# Fitting a minibinder to an aromatic surface of a flavodoxin-like protein

Tryptophan and tyrosine pose a double problem for a binder: their broad rings invite nonpolar packing, yet their edges carry groups that form hydrogen bonds. The site considered here, on a flavodoxin-like domain-containing protein from Bacillota, mixes these rings with serines and charged residues.

Target sequence: MKTLVTYFSWSGNTTKIAQDIAKRTNGDLYRIERITPYSKDYNTCAYVEAKDEYDNHKRPAIKTPLPNINEYDAVIVAFPIWWYTSPMTVSTFFESFQDWKGKKVYIFANSYSDIPSQFTNSLNDAKRSANNANIIPGLYNKDIKNLQSWLKKNEF

Starting minibinder, 65 residues: MKFESPEAIKKFVREAMKTFDEAIKLKKLYEENGGKAVESVGFNKESFKKVESIPAELAKILFSP

In silico complex, binder last:
Amino acid sequence: MKTLVTYFSWSGNTTKIAQDIAKRTNGDLYRIERITPYSKDYNTCAYVEAKDEYDNHKRPAIKTPLPNINEYDAVIVAFPIWWYTSPMTVSTFFESFQDWKGKKVYIFANSYSDIPSQFTNSLNDAKRSANNANIIPGLYNKDIKNLQSWLKKNEF
Amino acid sequence: MKFESPEAIKKFVREAMKTFDEAIKLKKLYEENGGKAVESVGFNKESFKKVESIPAELAKILFSP
């Protein structure tokens, strides 16, 4: 299965998860990055930049070139939970492709708090942003320790 | 943190987001008033201290670096 592993990471926690997934799937790795980097100051990033994007449904511009999703059988998208759902940069990524043509897209998320509705929200946001994608739940939080068995079960 | 139902979680998050927004507005007003009480809205240093921590508390729940 030719796999694309995409991710957004601010602190680096999600980078480690995405790199492990890409290694295990022999997949290509792509980082979703806002063109203007988020502040390194937690309060500015969380309270000002990310909160504004969430409140105002923003789609921050992300770095190009984007990967060609048509080259892949499956896409994995990994991110931290930002304000009860996925980061707005992830929505920008999904909306950058006009039609996902039934592509299998597996969602992986992590959050400091273990509140499953945050993961559900991120799945629903992905369904709204990734036109015609087949959005499939991946692993959330502590369940990520089960990565190897999950990958095998899902034919990776 | 434990919730008894999906509706209870949604209610908590809705109230937390409203509380966050109000806390940010009051903090901004207090700072624009030079760190002095804004008596017209019943806001003073003691009430500011109670509101000041709310954004950090909510971010620990709803925002993951």

All structures and binding effects described here, however plausible, are computed predictions rather than measurements. Each mutant is made from and compared with the reference, meaning the best design so far. Residues belong to the binder unless marked as the target's.

## S64D

If S64D is adopted, is it worth keeping?

Result: No, predicted binding declines. In the binder's tail, S64 rests against target S111 and hydrogen-bonds to the backbone of target Y112. The mutant has no reliable bound structure, but this polar niche may suit a small hydroxyl better than a charged carboxylate.

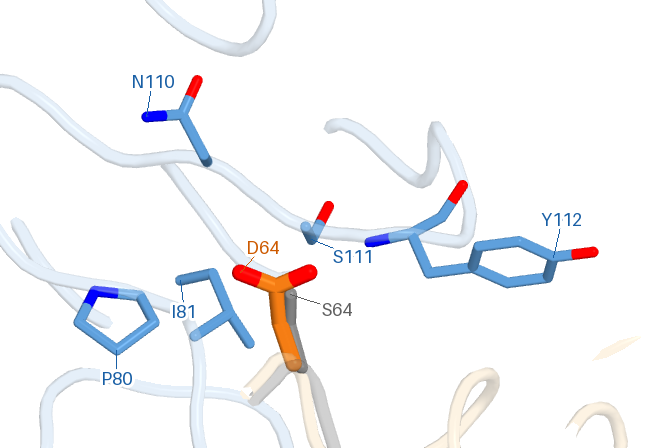
S64D, with the old side chain gray, the new one orange, and target residues including I81, S111 and Y112 blue. Dashes in these pictures mark polar contacts in a single prediction; the text counts only contacts that most of the models share.

## D21A

Were the binder to carry D21A, how would it fare?

Result: Likely worse than the reference. D21, in the first helix, forms a salt bridge with target K51 while lying near the like-charged target D55. The mutant's placement is uncertain, but losing the attraction plausibly costs more than relieving the repulsion gains.

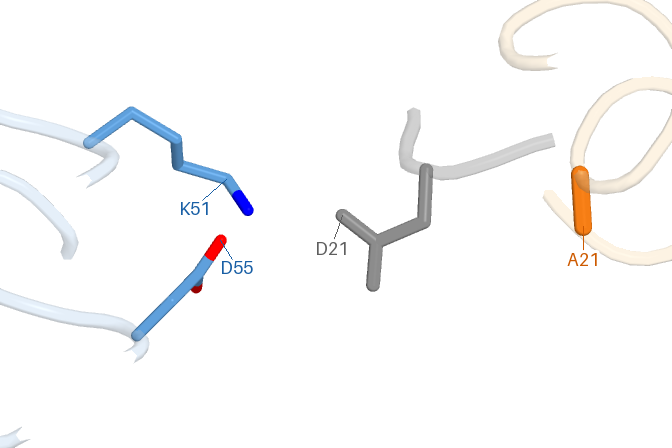
D21A overlaid on the earlier pose, with target K51 and D55.

## I9L, V13M and A59V

How does a mutant with I9L, V13M and A59V compare with the reference?

Result: It probably underperforms. The original helical residues sit against target S117, Y84 and W83, respectively. The replacements stay nonpolar, so size or shape may be at fault, though no dependable complex shows where.

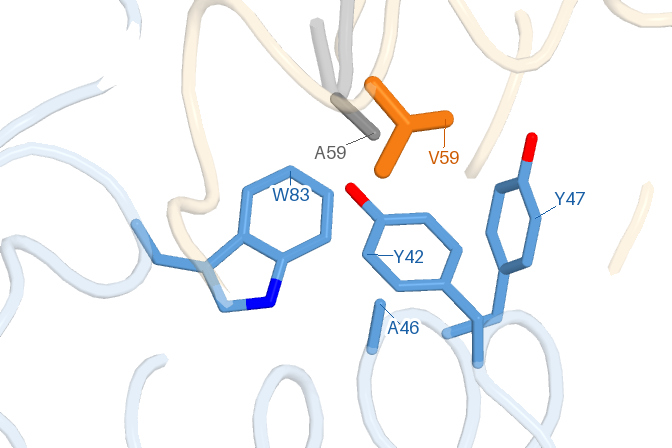
A59V with target Y42, A46, Y47 and W83.

## I9E

What does I9E do to affinity for the target?

Result: It raises predicted affinity, and the mutant becomes the reference. Isoleucine in this first-helix position simply leans on target S117. Glutamate keeps that contact, reaches target I115, and hydrogen-bonds to target Y84 and to both the side chain and backbone of target S117. Its carboxylate appears to satisfy donors that a hydrocarbon cannot.

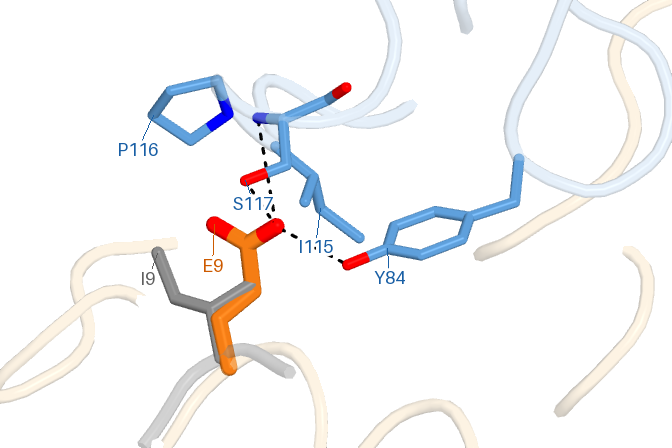
I9E with target Y84, I115, P116 and S117.

## E9D, F20M and F63W

Are E9D, F20M and F63W worth adopting together?

Result: No, predicted binding declines sharply. The shorter D9 loses the hydrogen bond to target Y84, and M20 loses contact with target K51. In the tail, W63 adds target W10 and C45 to its contacts, but neighboring L62 loses a backbone bond to target Y84. The larger ring may displace the tail, although no single mutation can be blamed.

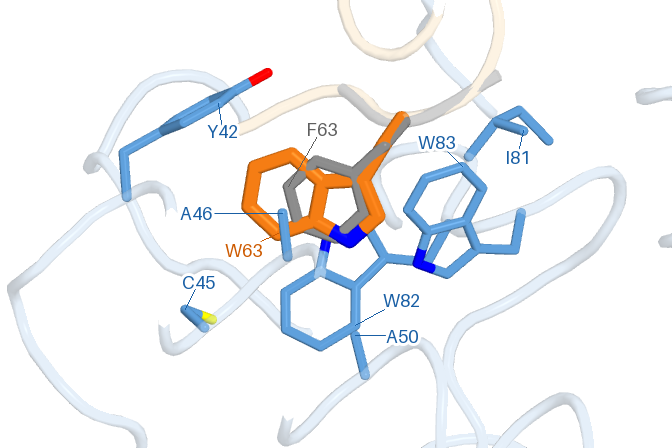
F63W with target residues including Y42, C45, W82 and W83.

## E9T, M17L and K60Y

How would the binder fare with E9T, M17L and K60Y?

Result: Likely far worse than the reference. Threonine lacks the reach and charge of E9, and leucine reshapes a first-helix contact with target Y54 and W83. K60 only grazes the target to begin with. Without a trustworthy bound structure, the cause stays open.

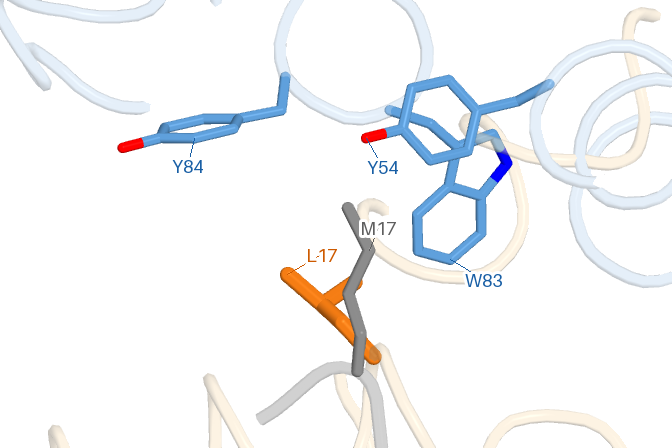
M17L overlaid on the earlier pose, with target Y54, W83 and Y84.

## M1L, A59R and F63H

How do M1L, A59R and F63H affect the binder's standing?

Result: It probably underperforms by a wide margin. M1 is peripheral, but A59 lies against target Y47 and W83, and F63 nestles among target Y42, A46, A50, W82 and W83. No clear binding mode emerges; a long, charged arginine and a more polar ring may both suit these surroundings poorly.

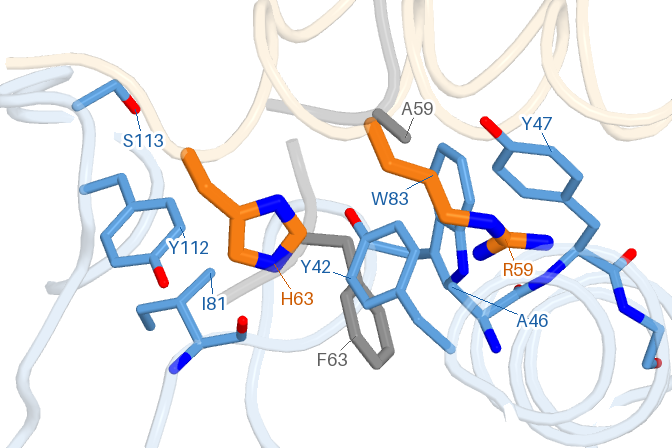
F63H and A59R overlaid on the earlier pose, with target residues including Y42, Y47 and W83.

## E9F

What happens to affinity with E9F?

Result: Predicted affinity falls steeply. Phenylalanine cannot reproduce glutamate's hydrogen bonds to target Y84 and S117. The mutant cannot be placed reliably, but a bulky nonpolar ring seems mismatched to this polar patch.

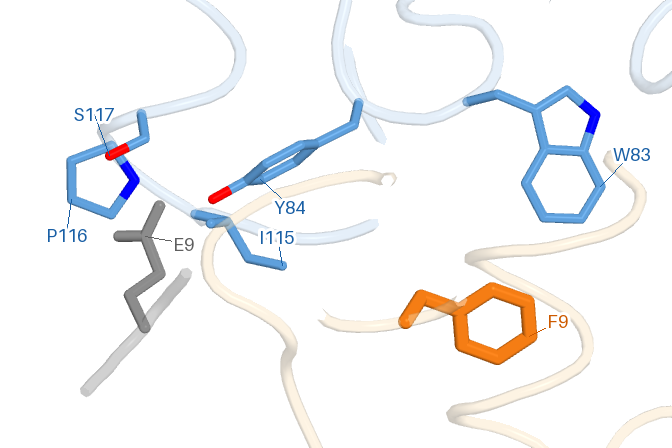
E9F overlaid on the earlier pose, with target residues including Y84, I115 and S117.

## E9R, M17G and F63V

If E9R, M17G and F63V are introduced, should they stay?

Result: No, predicted binding is much poorer. Arginine reverses the charge at position 9, glycine removes the side chain touching target Y54 and W83, and valine offers less to fill the aromatic pocket around F63. Any could contribute, and the bound arrangement is unresolved.

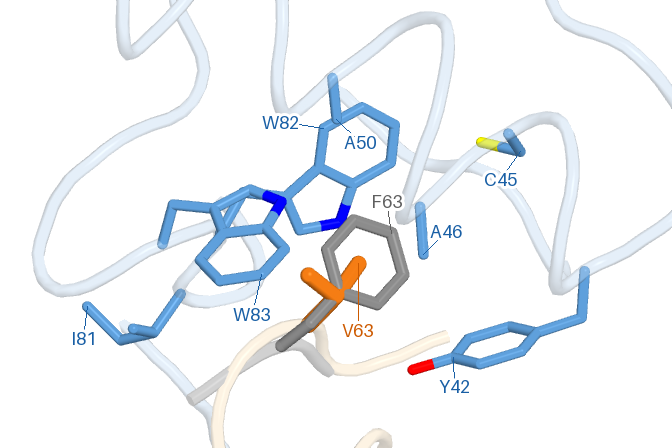
F63V with target residues including Y42, A46, W82 and W83.

## K10Y, M17V and I24F

Were the first helix to carry K10Y, M17V and I24F, how would the binder do?

Result: Likely far worse than the reference. Beforehand, K10 brushes target Y84, M17 meets target Y54 and W83, and I24 touches target Y47. Valine is shorter than methionine and less favorable in helices, a possible cause that this poorly defined complex cannot confirm.

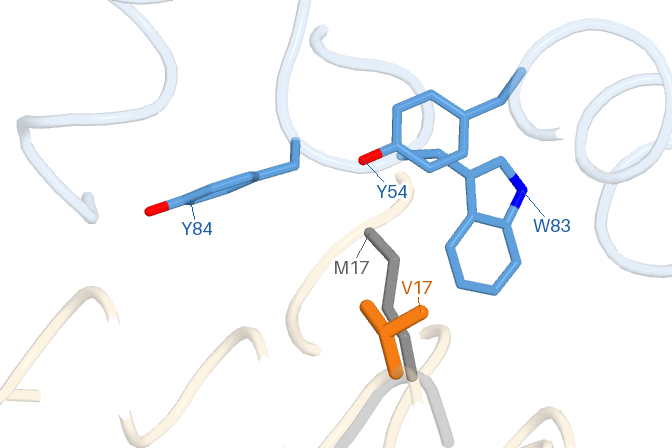
M17V with target Y54, W83 and Y84.

## V13A

How does V13A measure up against the reference?

Result: It probably matches it, and V13 stays. Alanine in this first-helix position still contacts target Y84, suggesting that valine's extra bulk adds little. E9 loses its hydrogen bond to that tyrosine without evident cost.

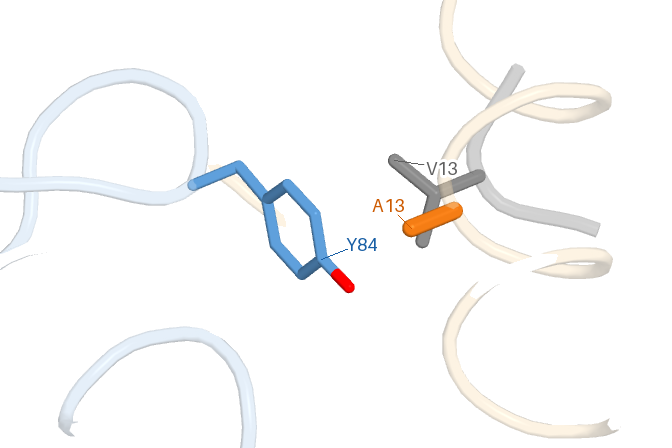
V13A with target Y84.

## E9N

What does E9N do to affinity?

Result: It lowers predicted affinity. Asparagine gives up the contacts with target I115 and S117 and only skims target Y84, while A59 loses contact with target Y47. Polarity alone seems insufficient here; length, negative charge or both probably matter.

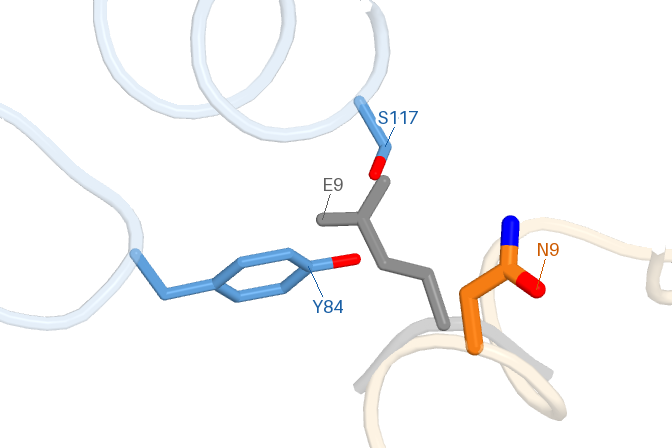
E9N with target Y84 and S117, the old binder overlaid on the new pose.

## P55L

If P55L is adopted, is it worth keeping?

Result: Yes, predicted binding improves greatly, and P55L joins I9E in the reference. Both proline and leucine contact target Y47 from the second helix. Leucine may cover the ring better or favor a more regular helix.

Elsewhere, K60 gains a hydrogen bond to target Y112, and K10 and V13 reach target S117 and I115, respectively. E9 loses its bond to target Y84, and A59 its contact with target W83. These exchanges do not clearly explain so large a gain.

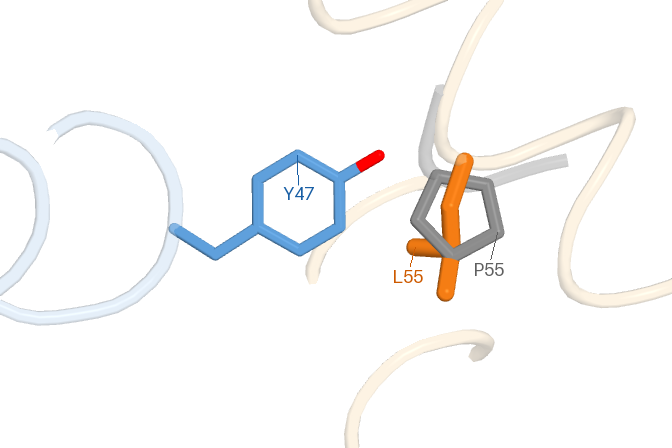
P55L with target Y47.

## E9K, L55E and K60G

How would a binder carrying E9K, L55E and K60G fare?

Result: Likely far worse than the reference. Lysine cannot accept hydrogen bonds from target S117, glutamate puts charge where leucine meets target Y47, and glycine removes the side chain bonded to target Y112. All are plausible liabilities, with no credible bound structure to distinguish them.

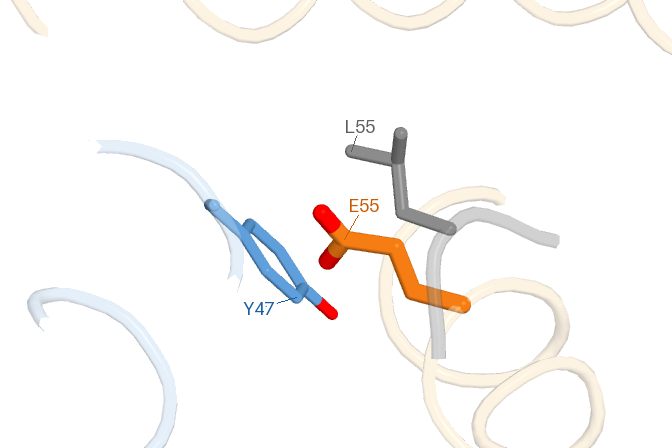
L55E overlaid on the earlier pose, with target Y47.

## M17E

How does M17E compare with the reference?

Result: It probably underperforms substantially. Glutamate keeps contact with target Y54 and even hydrogen-bonds to it, but loses target W83 and lies near the negative target D55. Lost packing and charge repulsion likely outweigh the new bond.

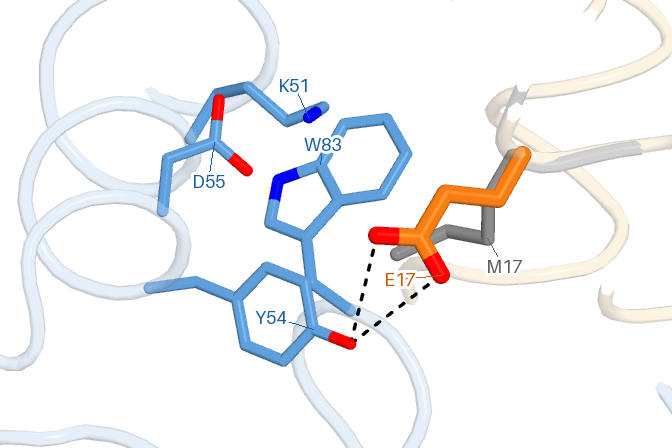
M17E with target K51, Y54, D55 and W83.

## I24F, F43L and L58I

What do I24F, F43L and L58I do to affinity?

Result: They raise predicted affinity, and all three enter the reference. F24 extends the first helix's contact from target Y47 to target V48. I58 lightly brushes target W83, while loop position 43 makes no lasting contact. Elsewhere, M1 and F3 reach target I115 and E9 regains target Y84, as the contacts that K10, V13 and K60 gained with P55L lapse.

Broader packing by F24 is a reasonable guess, but the mutation is never tested alone and also occurs in the unfavorable mutant with K10Y and M17V.

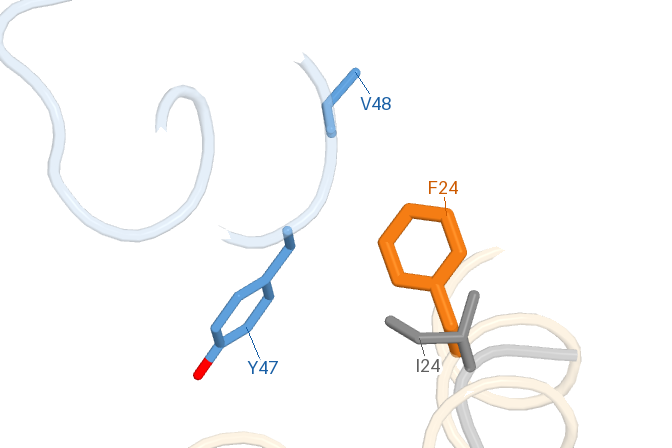
I24F with target Y47 and V48.

## K60R

Is K60R worth adopting?

Result: Not especially; predicted binding barely changes, and K60 stays. Both side chains are positive and only graze target Y42 and Y112 from the second helix, so the swap appears to offer nothing new.

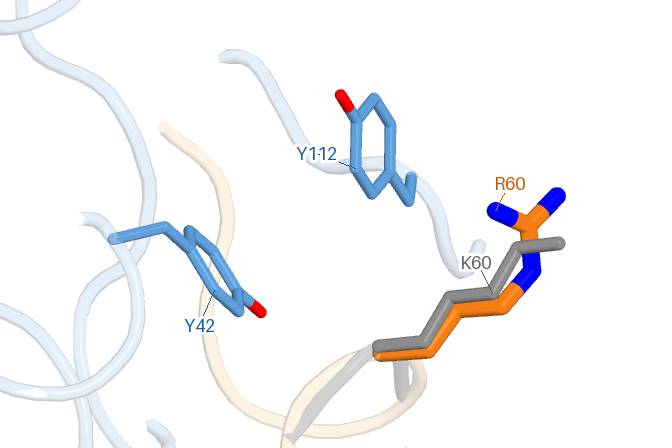
K60R with target Y42 and Y112.

## E9F, F20D and L62D

Were the binder to carry E9F, F20D and L62D, how would it fare?

Result: Likely far worse than the reference. F20 lies against target Y47, K51 and W83, and L62 also covers target W83. Burying aspartates there should be costly. However, the mutant's placement is doubtful, and E9F, already unfavorable alone, could account for the decline.

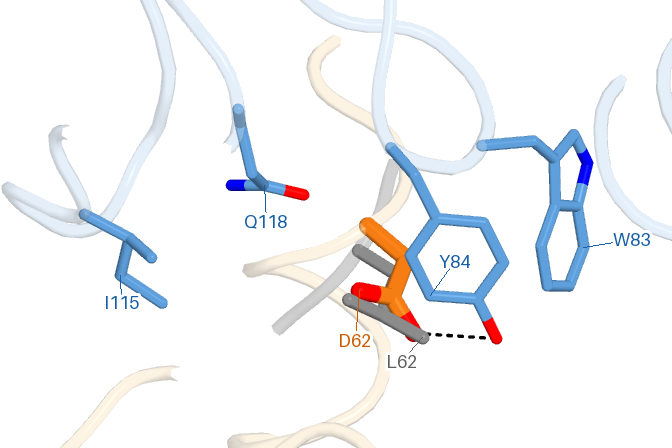
L62D with target W83, Y84, I115 and Q118.

## E32A, K50E and I61L

How does a mutant with E32A, K50E and I61L compare?

Result: It probably matches the reference, which is retained. Helical positions 32 and 50 have no persistent target contact. Position 61 bonds to target S113 through its backbone, which leucine supplies just as isoleucine does.

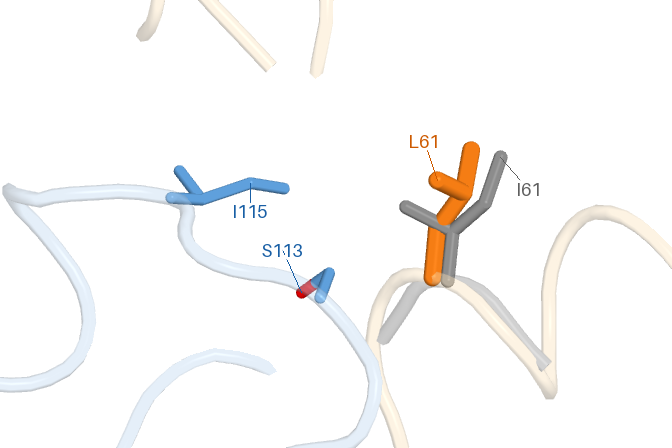
I61L with target S113 and I115.

## What this target wants from a binder

The best design overall carries I9E, I24F, F43L, P55L and L58I. It is predicted to bind far better than the start, with a confidently modelled interface.

Final sequence: MKFESPEAEKKFVREAMKTFDEAFKLKKLYEENGGKAVESVGLNKESFKKVESILAEIAKILFSP

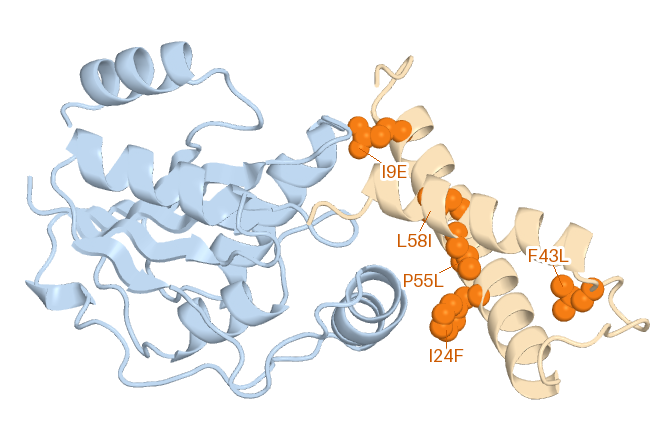
The whole final complex, with the target pale blue, the binder pale orange and side chains that differ from the start as orange spheres.

The predictions favor nonpolar coverage of the target's rings: M17 against target Y54 and W83, F20 across target Y47 and W83, and F24 and L55 on target Y47. The small A59 and the larger L62 also meet target W83, while F63 occupies the pocket lined by target Y42, W82 and W83. Single mutations support M17 and L55; the others rest on contacts and combined mutations.

Around that core, the predictions favor specific polar partners: glutamate at 9 for target S117, aspartate at 21 for target K51, and serine at 64 beside target S111 and Y112. Backbone hydrogen bonds from residues 61, 62, 64 and 65 appear to anchor the binder's end. Positions 13, 32, 50, 60 and 61 tolerate the replacements tried.

The predictions argue against negative charge at 17 or 64, removing the salt bridge at 21, and phenylalanine or asparagine in place of E9. More tentatively, they disfavor positive charge at 9, charged residues within the nonpolar core, and resizing F63.